The target is a VOC domain-containing protein with this sequence: MVTNVNHLHIKTADPGKTAQWFVKNLGAKIAAENRSGERVSFRLDLHGLALNVTDFIEGQKLGQHYGMEHLALDTDDIAGEVKRLKAAGARILEERQLPDGRHVCFFEGPEGVRLEVMEVLK

The starting design is a 76-residue minibinder: GMERIAARLRAFVPTMLRVIDDRKSRRDIRDALREVERAARRGDEREAREAAENALNVFQYAFPNLDPRFLQRLIQ

Predicted structure:
Amino acid sequence: MVTNVNHLHIKTADPGKTAQWFVKNLGAKIAAENRSGERVSFRLDLHGLALNVTDFIEGQKLGQHYGMEHLALDTDDIAGEVKRLKAAGARILEERQLPDGRHVCFFEGPEGVRLEVMEVLK
Amino acid sequence: GMERIAARLRAFVPTMLRVIDDRKSRRDIRDALREVERAARRGDEREAREAAENALNVFQYAFPNLDPRFLQRLIQ
Repeated sequence: MVTNVNHLHIKTADPGKTAQWFVKNLGAKIAAENRSGERVSFRLDLHGLALNVTDFIEGQKLGQHYGMEHLALDTDDIAGEVKRLKAAGARILEERQLPDGRHVCFFEGPEGVRLEVMEVLK
Repeated sequence: GMERIAARLRAFVPTMLRVIDDRKSRRDIRDALREVERAARRGDEREAREAAENALNVFQYAFPNLDPRFLQRLIQ
């Protein structure tokens, strides 16, 4: 069962500028900022919605696109969710395991909306 | 001590590198691990702990969805 919204992923060429735009104009708060050299990523709290704001998505084999890249949801039964999604005719795009052991599945919803279900960390 | 933490980070890094193709990310992760190992070998506990915290920051940048509590356990 899907149990929660995990995050909306925003891919951008300039995470700092994008994060500040959401902070200044829409009242987002910075929940986390992480750096690797000159590169930075953010997690924002936009009135309860978690936004991941990044310039690149590590480990994703799919072609990545700028903007609203994907919406991610938590599940307590990823095998069951993937089975239900396949039976419903959803196009499965990519299945992989995160470094912390959780499985994730990217799939396509109506109008080409890219979605992700993520196993809850135990 | 710090040599055990360095060993734990060295054991974890391959799980990240297995799924990363980006050359900058791979370099930054390996460099961060190297700094921890160097500081641990020098016996400077403060330097080694600072390097370990920086390594977690680099890892979290690469994988925003990793649980920060999971990462923190690697350096406890």

The site spans several target strands and nearby loops. At the start, the binder's first helix rests against target Pro99, while its second and third helices meet the stretch from target Asn34 to Ser41. All structures and binding outcomes here are computed, not measured.

What does M16R do in the binder's first helix? It ranks far lower than the starting design. Binder Met16 lies against target Pro99, and with arginine the binder cannot be placed reliably. A charged side chain probably suits the nonpolar proline ring poorly.

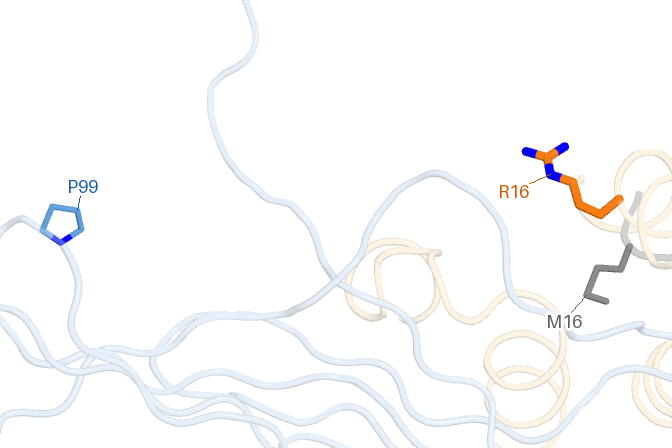
M16R beside target Pro99, with the old side chain gray, the new one orange and the target blue. Here and below, any dashes link polar atoms that lie close in one sampled model; some don't hold up in repeat predictions, and the text doesn't count them.

How does S25T+Y61M fare in the second and third helices? Computed binding goes down sharply. Binder Ser25 hydrogen-bonds to target Arg39 and Glu58, and binder Tyr61 covers much of the target's Asn34 to Ser41 stretch. The variant has no dependable bound structure, and neither substitution can be blamed alone.

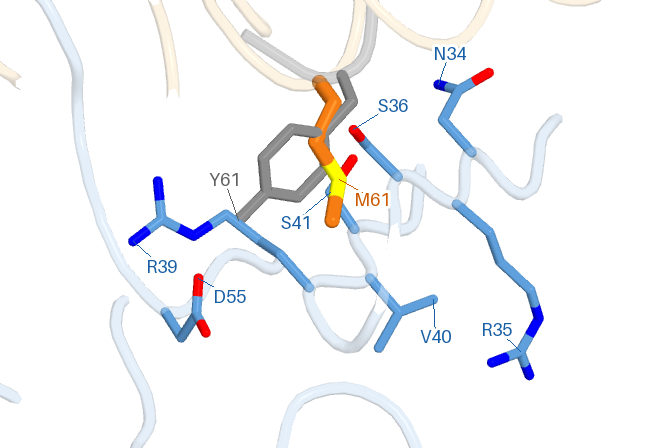
Y61M with target residues including Asn34, Ser36, Arg39 and Ser41.

What about F63I+L66R, in the loop after the third helix? The pair is predicted to impair binding severely. Binder Phe63 and Leu66 both touch target Pro99, with Leu66 also reaching target Asp100. Disturbing this nonpolar cover may be the cost, but the variant's placement is too uncertain to tell.

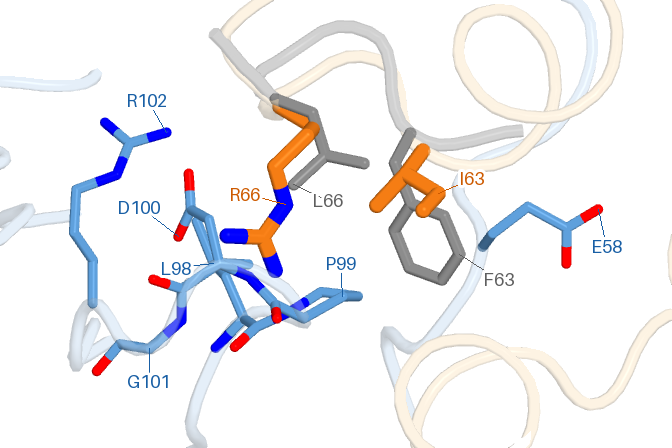
F63I+L66R laid onto the earlier design's pose, near target Leu98, Pro99 and Asp100.

What happens with S25E in the second helix? A much weaker binder is expected. The small serine hydrogen-bonds to target Arg39 and Glu58, whereas glutamate yields no trustworthy complex. It may be too long for the space, or be repelled by Glu58.

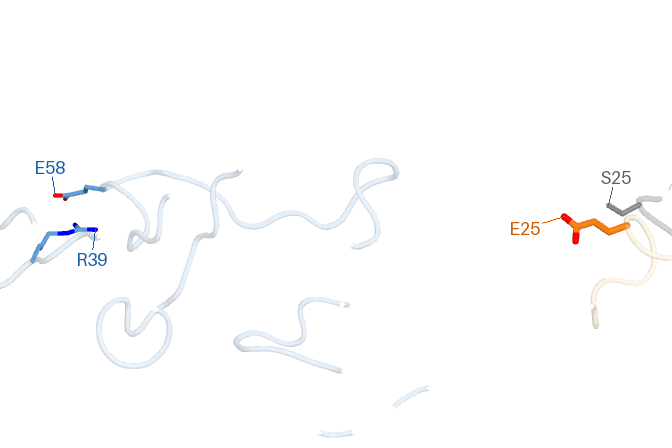
S25E with target Arg39 and Glu58.

Where does N57L+F70M, in the third and fourth helices, rank? Far lower, and without a clear binding position. Binder Asn57 touches target Asn34 and hydrogen-bonds to the backbone of target Arg35, while binder Phe70 leans on target Asp100. Leucine's side chain cannot form that bond, though either substitution could be responsible.

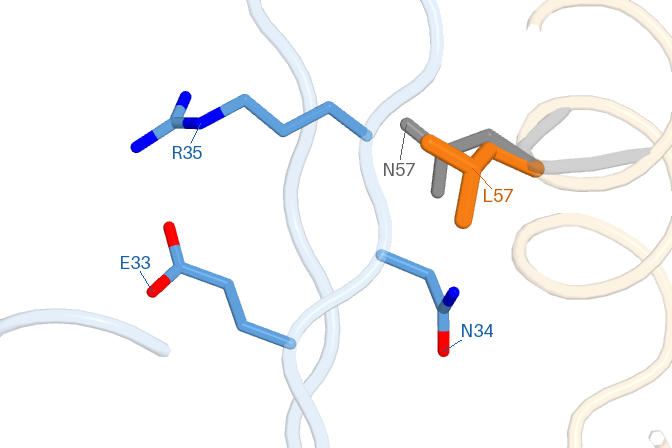
N57L laid onto the earlier design's pose, near target Glu33, Asn34 and Arg35.

What does N65D do in the binder's loop? It is predicted to improve binding and becomes the running best. Asparagine hydrogen-bonds to target Asn52. Aspartate gives that up, keeps the backbone hydrogen bond to target Arg102 and the contact with target Met118, and adds target Leu98. Binder Pro64 also gains target Thr54. The closer fit may outweigh both the like charge of nearby target Glu116 and the loss of binder Asn57's hydrogen bond.

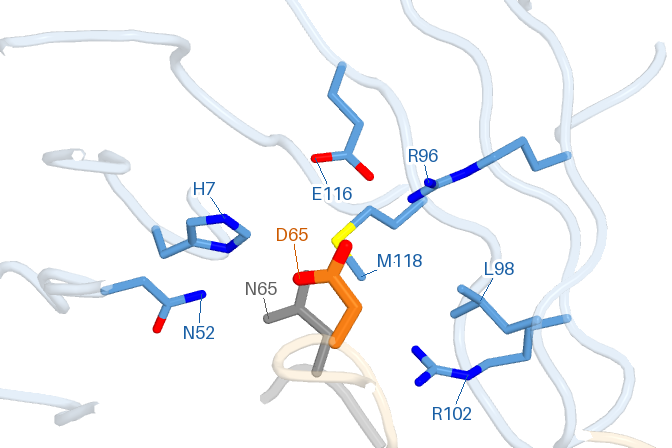
N65D among target Asn52, Leu98, Arg102, Glu116 and Met118.

How does F63Y fare in the same loop? Computed binding drops steeply. Tyrosine keeps phenylalanine's contact with target Pro99, touches target Leu98 and hydrogen-bonds to target Arg96, while binder Asp65 loses Leu98. These contacts do not explain so large a fall.

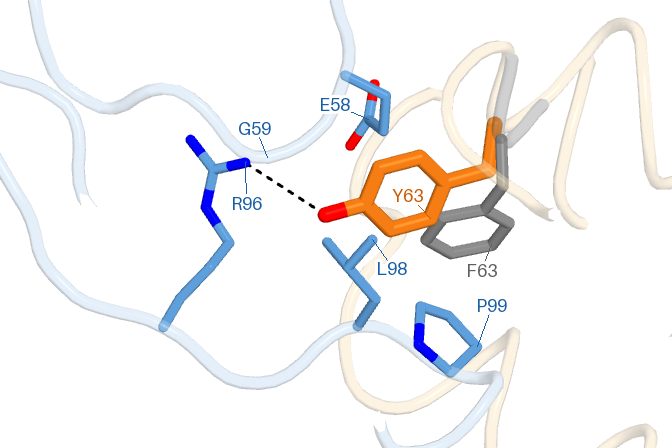
F63Y near target Arg96, Leu98 and Pro99.

What follows from Y61F+F70I, in the third and fourth helices? The variant ranks far lower, with no reliable bound arrangement. Binder Tyr61, lying against target Ser36, Arg39 and their neighbours, loses its hydroxyl, and the aromatic ring beside target Asp100 disappears. Either loss could matter.

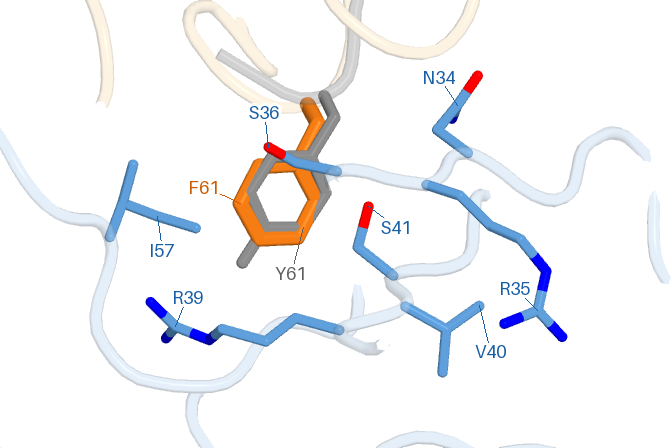
Y61F with target residues including Ser36, Arg39, Val40 and Ser41.

What is the effect of D22S, in the loop before the second helix? It is predicted to weaken binding. Binder Asp22 touches target Glu58 despite their like charges, whereas serine only grazes target Arg39, Phe56 and Glu58. New contacts elsewhere, including a salt bridge from binder Asp21 to target Lys61, do not compensate. The aspartate's charge may be useful so near Arg39.

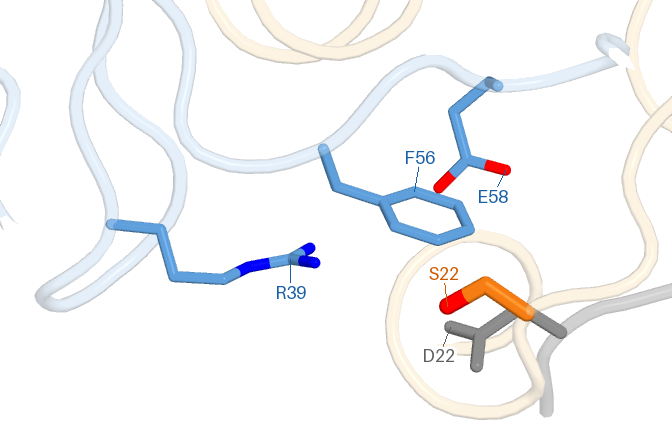
D22S with target Arg39, Phe56 and Glu58.

How does N57M do in the third helix? It is expected to be a far weaker binder. In the running best, Asn57 only brushes target Glu33, Asn34 and Arg35, yet methionine leaves the complex poorly defined. A short polar side chain may suit this polar patch, but such faint contacts explain little.

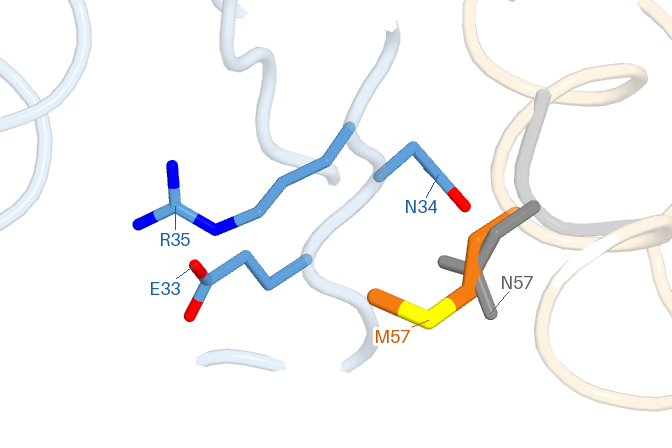
N57M beside target Glu33, Asn34 and Arg35.

What does F63E do in the loop after the third helix? Computed binding goes up, and the substitution joins N65D in the running best. Glutamate trades phenylalanine's contact with target Pro99 for one with target Leu98 and a salt bridge to target Arg96. Binder Asp65 now pairs with Arg96 too, binder Val19 reaches Pro99, and binder Phe70 meets target Leu121. Since tyrosine also reaches Arg96 and fares badly, negative charge is the likely advantage.

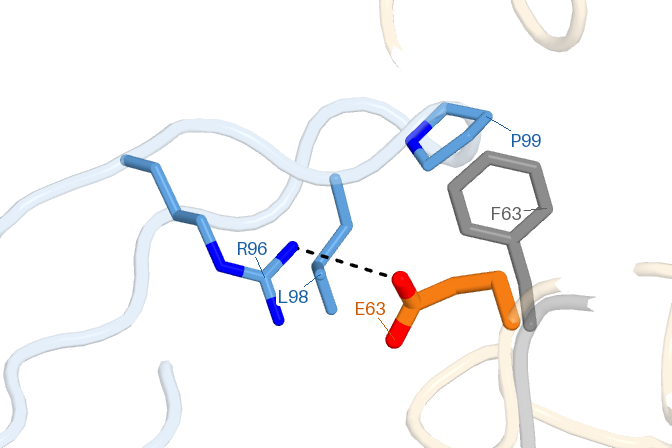
F63E with target Arg96, Leu98 and Pro99.

What about E50R in the third helix? It ranks about the same and is not carried forward. Neither side chain makes lasting contact with the target, which probably explains why reversing the charge matters so little.

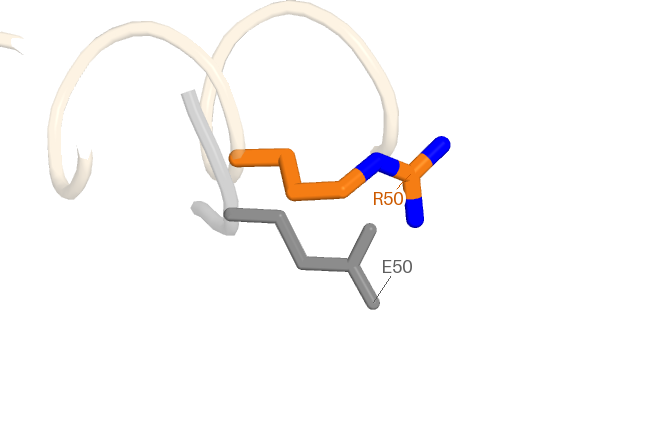
E50R, with no target residue close enough to draw.

How does the loop respond to E63L+L66I? The pair is predicted to weaken binding greatly. Binder Leu63 touches target Pro99 but cannot replace glutamate's salt bridge to target Arg96, and binder Asp65 loses its own bridge as well. Binder Ile66 keeps Pro99 but loses target Asp100. The missing charge pairs are a plausible cause, although isoleucine may contribute.

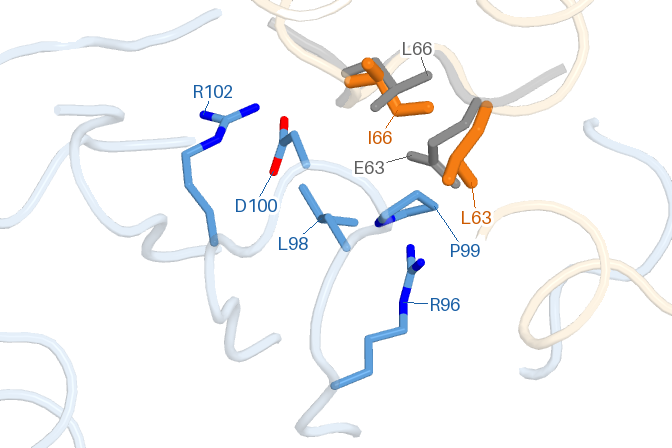
E63L+L66I near target Arg96, Leu98, Pro99 and Asp100.

What happens with D67T, further along that loop? The variant ranks much lower. Binder Asp67 makes a backbone hydrogen bond to target Asp100 and rests against target Leu121, while threonine gives no credible complex. Its branched side chain might distort the loop, or the lost charge might matter.

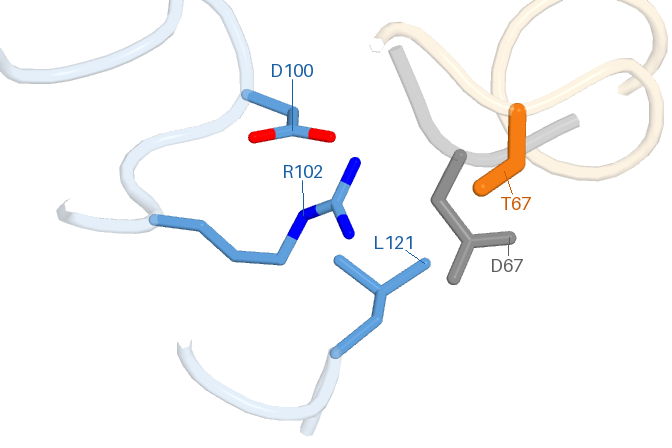
D67T with target Asp100, Arg102 and Leu121.

Where does P64Y, also in the loop, leave the design? Computed binding falls a long way. Binder Pro64 nestles against target His9 and Ile57, and with tyrosine the binder's position becomes uncertain. The compact, rigid proline probably both fits this spot and holds the loop in shape.

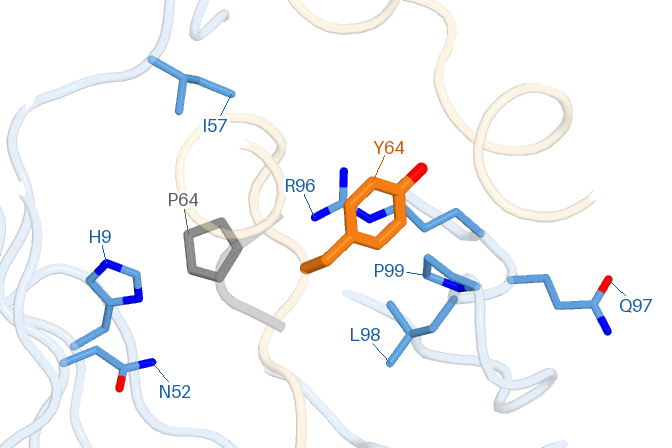
P64Y among target residues including His9, Asn52, Ile57 and Arg96.

What does Y61M do alone in the third helix? It is predicted to impair binding. Methionine covers much the same target stretch as tyrosine, gaining Arg35 but losing Ser41. Binder Lys24 also leaves target Arg39, and binder Asp28 loses its hydrogen bond to target Ser36. The broad ring may steady this whole patch better than a flexible chain does.

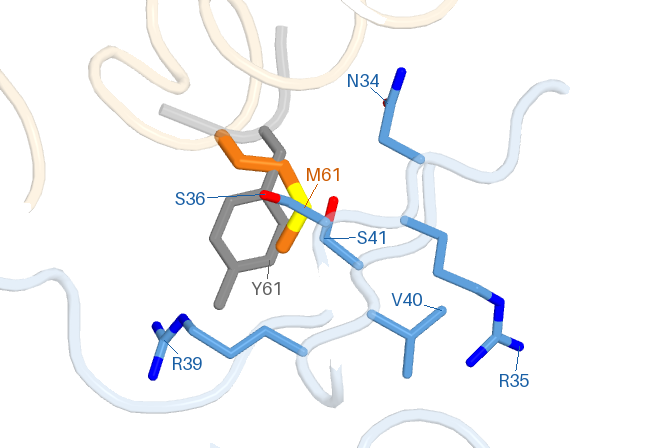
Y61M against target Asn34, Arg35, Ser36, Arg39, Val40 and Ser41.

How does A48F+D65E fare, in the third helix and the loop after it? It is expected to be a stronger binder, and both substitutions enter the running best. Binder Glu65 gives up aspartate's salt bridge to target Arg96 and its contact with target Met118, but hydrogen-bonds to target His7 and His70. It keeps its links to target Leu98 and Arg102 and remains near target Glu116. Binder position 48 has no consistent target contact either way. Glutamate's longer reach is therefore a plausible explanation, though no variant separates the two substitutions.

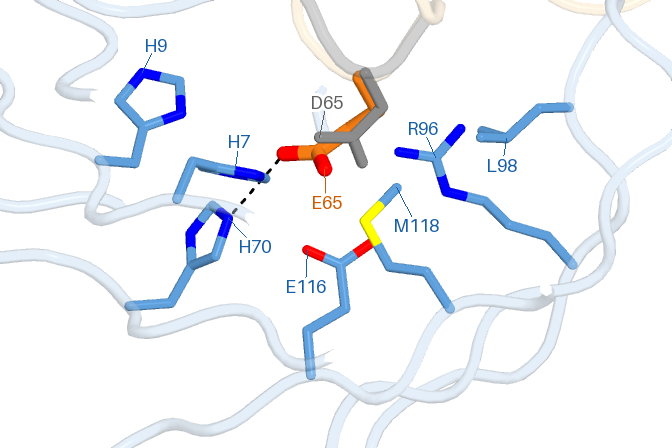
D65E among target His7, His70, Arg96, Leu98 and Glu116.

What does I75L do in the fourth helix? Computed binding is essentially unchanged, so the running best stays. Neither isoleucine nor leucine engages the target steadily, and a new contact between binder Arg73 and target Leu121 brings no evident benefit.

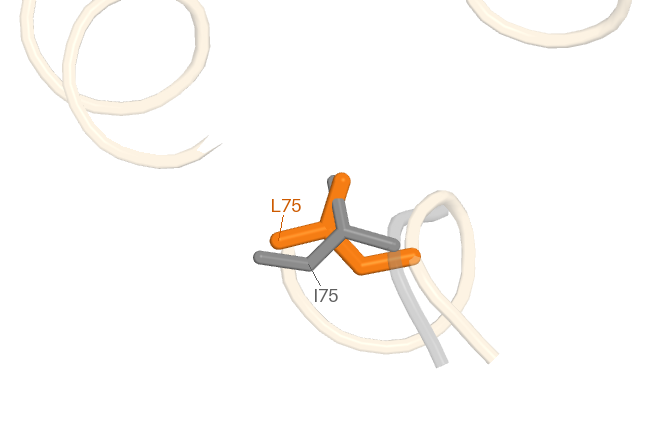
I75L, with no target residue near enough to show.

The best design overall carries A48F+F63E+N65E relative to the start, ranks far higher, and has a confidently predicted interface. Its sequence is: GMERIAARLRAFVPTMLRVIDDRKSRRDIRDALREVERAARRGDEREFREAAENALNVFQYAEPELDPRFLQRLIQ

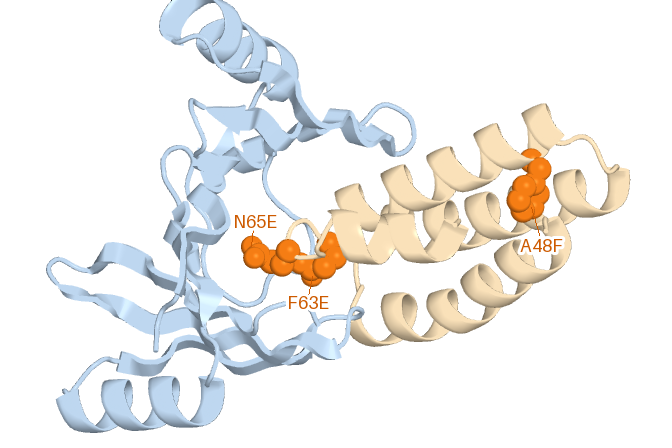
The whole final complex, with the target pale blue, the binder pale orange and the side chains changed by A48F+F63E+N65E as orange spheres.

For this target, the predictions favor an acidic, well-shaped binder loop. They prefer glutamate at position 63, pairing with target Arg96, and an acid at 65, where glutamate reaches target His7 and His70. Around these they favor keeping binder Pro64 against target His9, Thr54 and Ile57, and binder Asp67 beside target Asp100 and Leu121. Binder Leu66 and Phe70 add nonpolar contacts nearby, though neither is tested alone.

Elsewhere on the binder, the predictions favor nonpolar Met16 against target Pro99, acidic Asp22 and small, polar Ser25 near target Arg39, polar Asn57 by target Asn34, and aromatic Tyr61 across the target's Ser36 to Ser41 stretch. They disfavor arginine at 16, glutamate at 25, hydrophobic replacements at 57, uncharged residues at 63, a bulky ring at 64, and removing the acids at 22 or 67. The substitutions tried at 50 and 75, which lack steady target contact, make little predicted difference.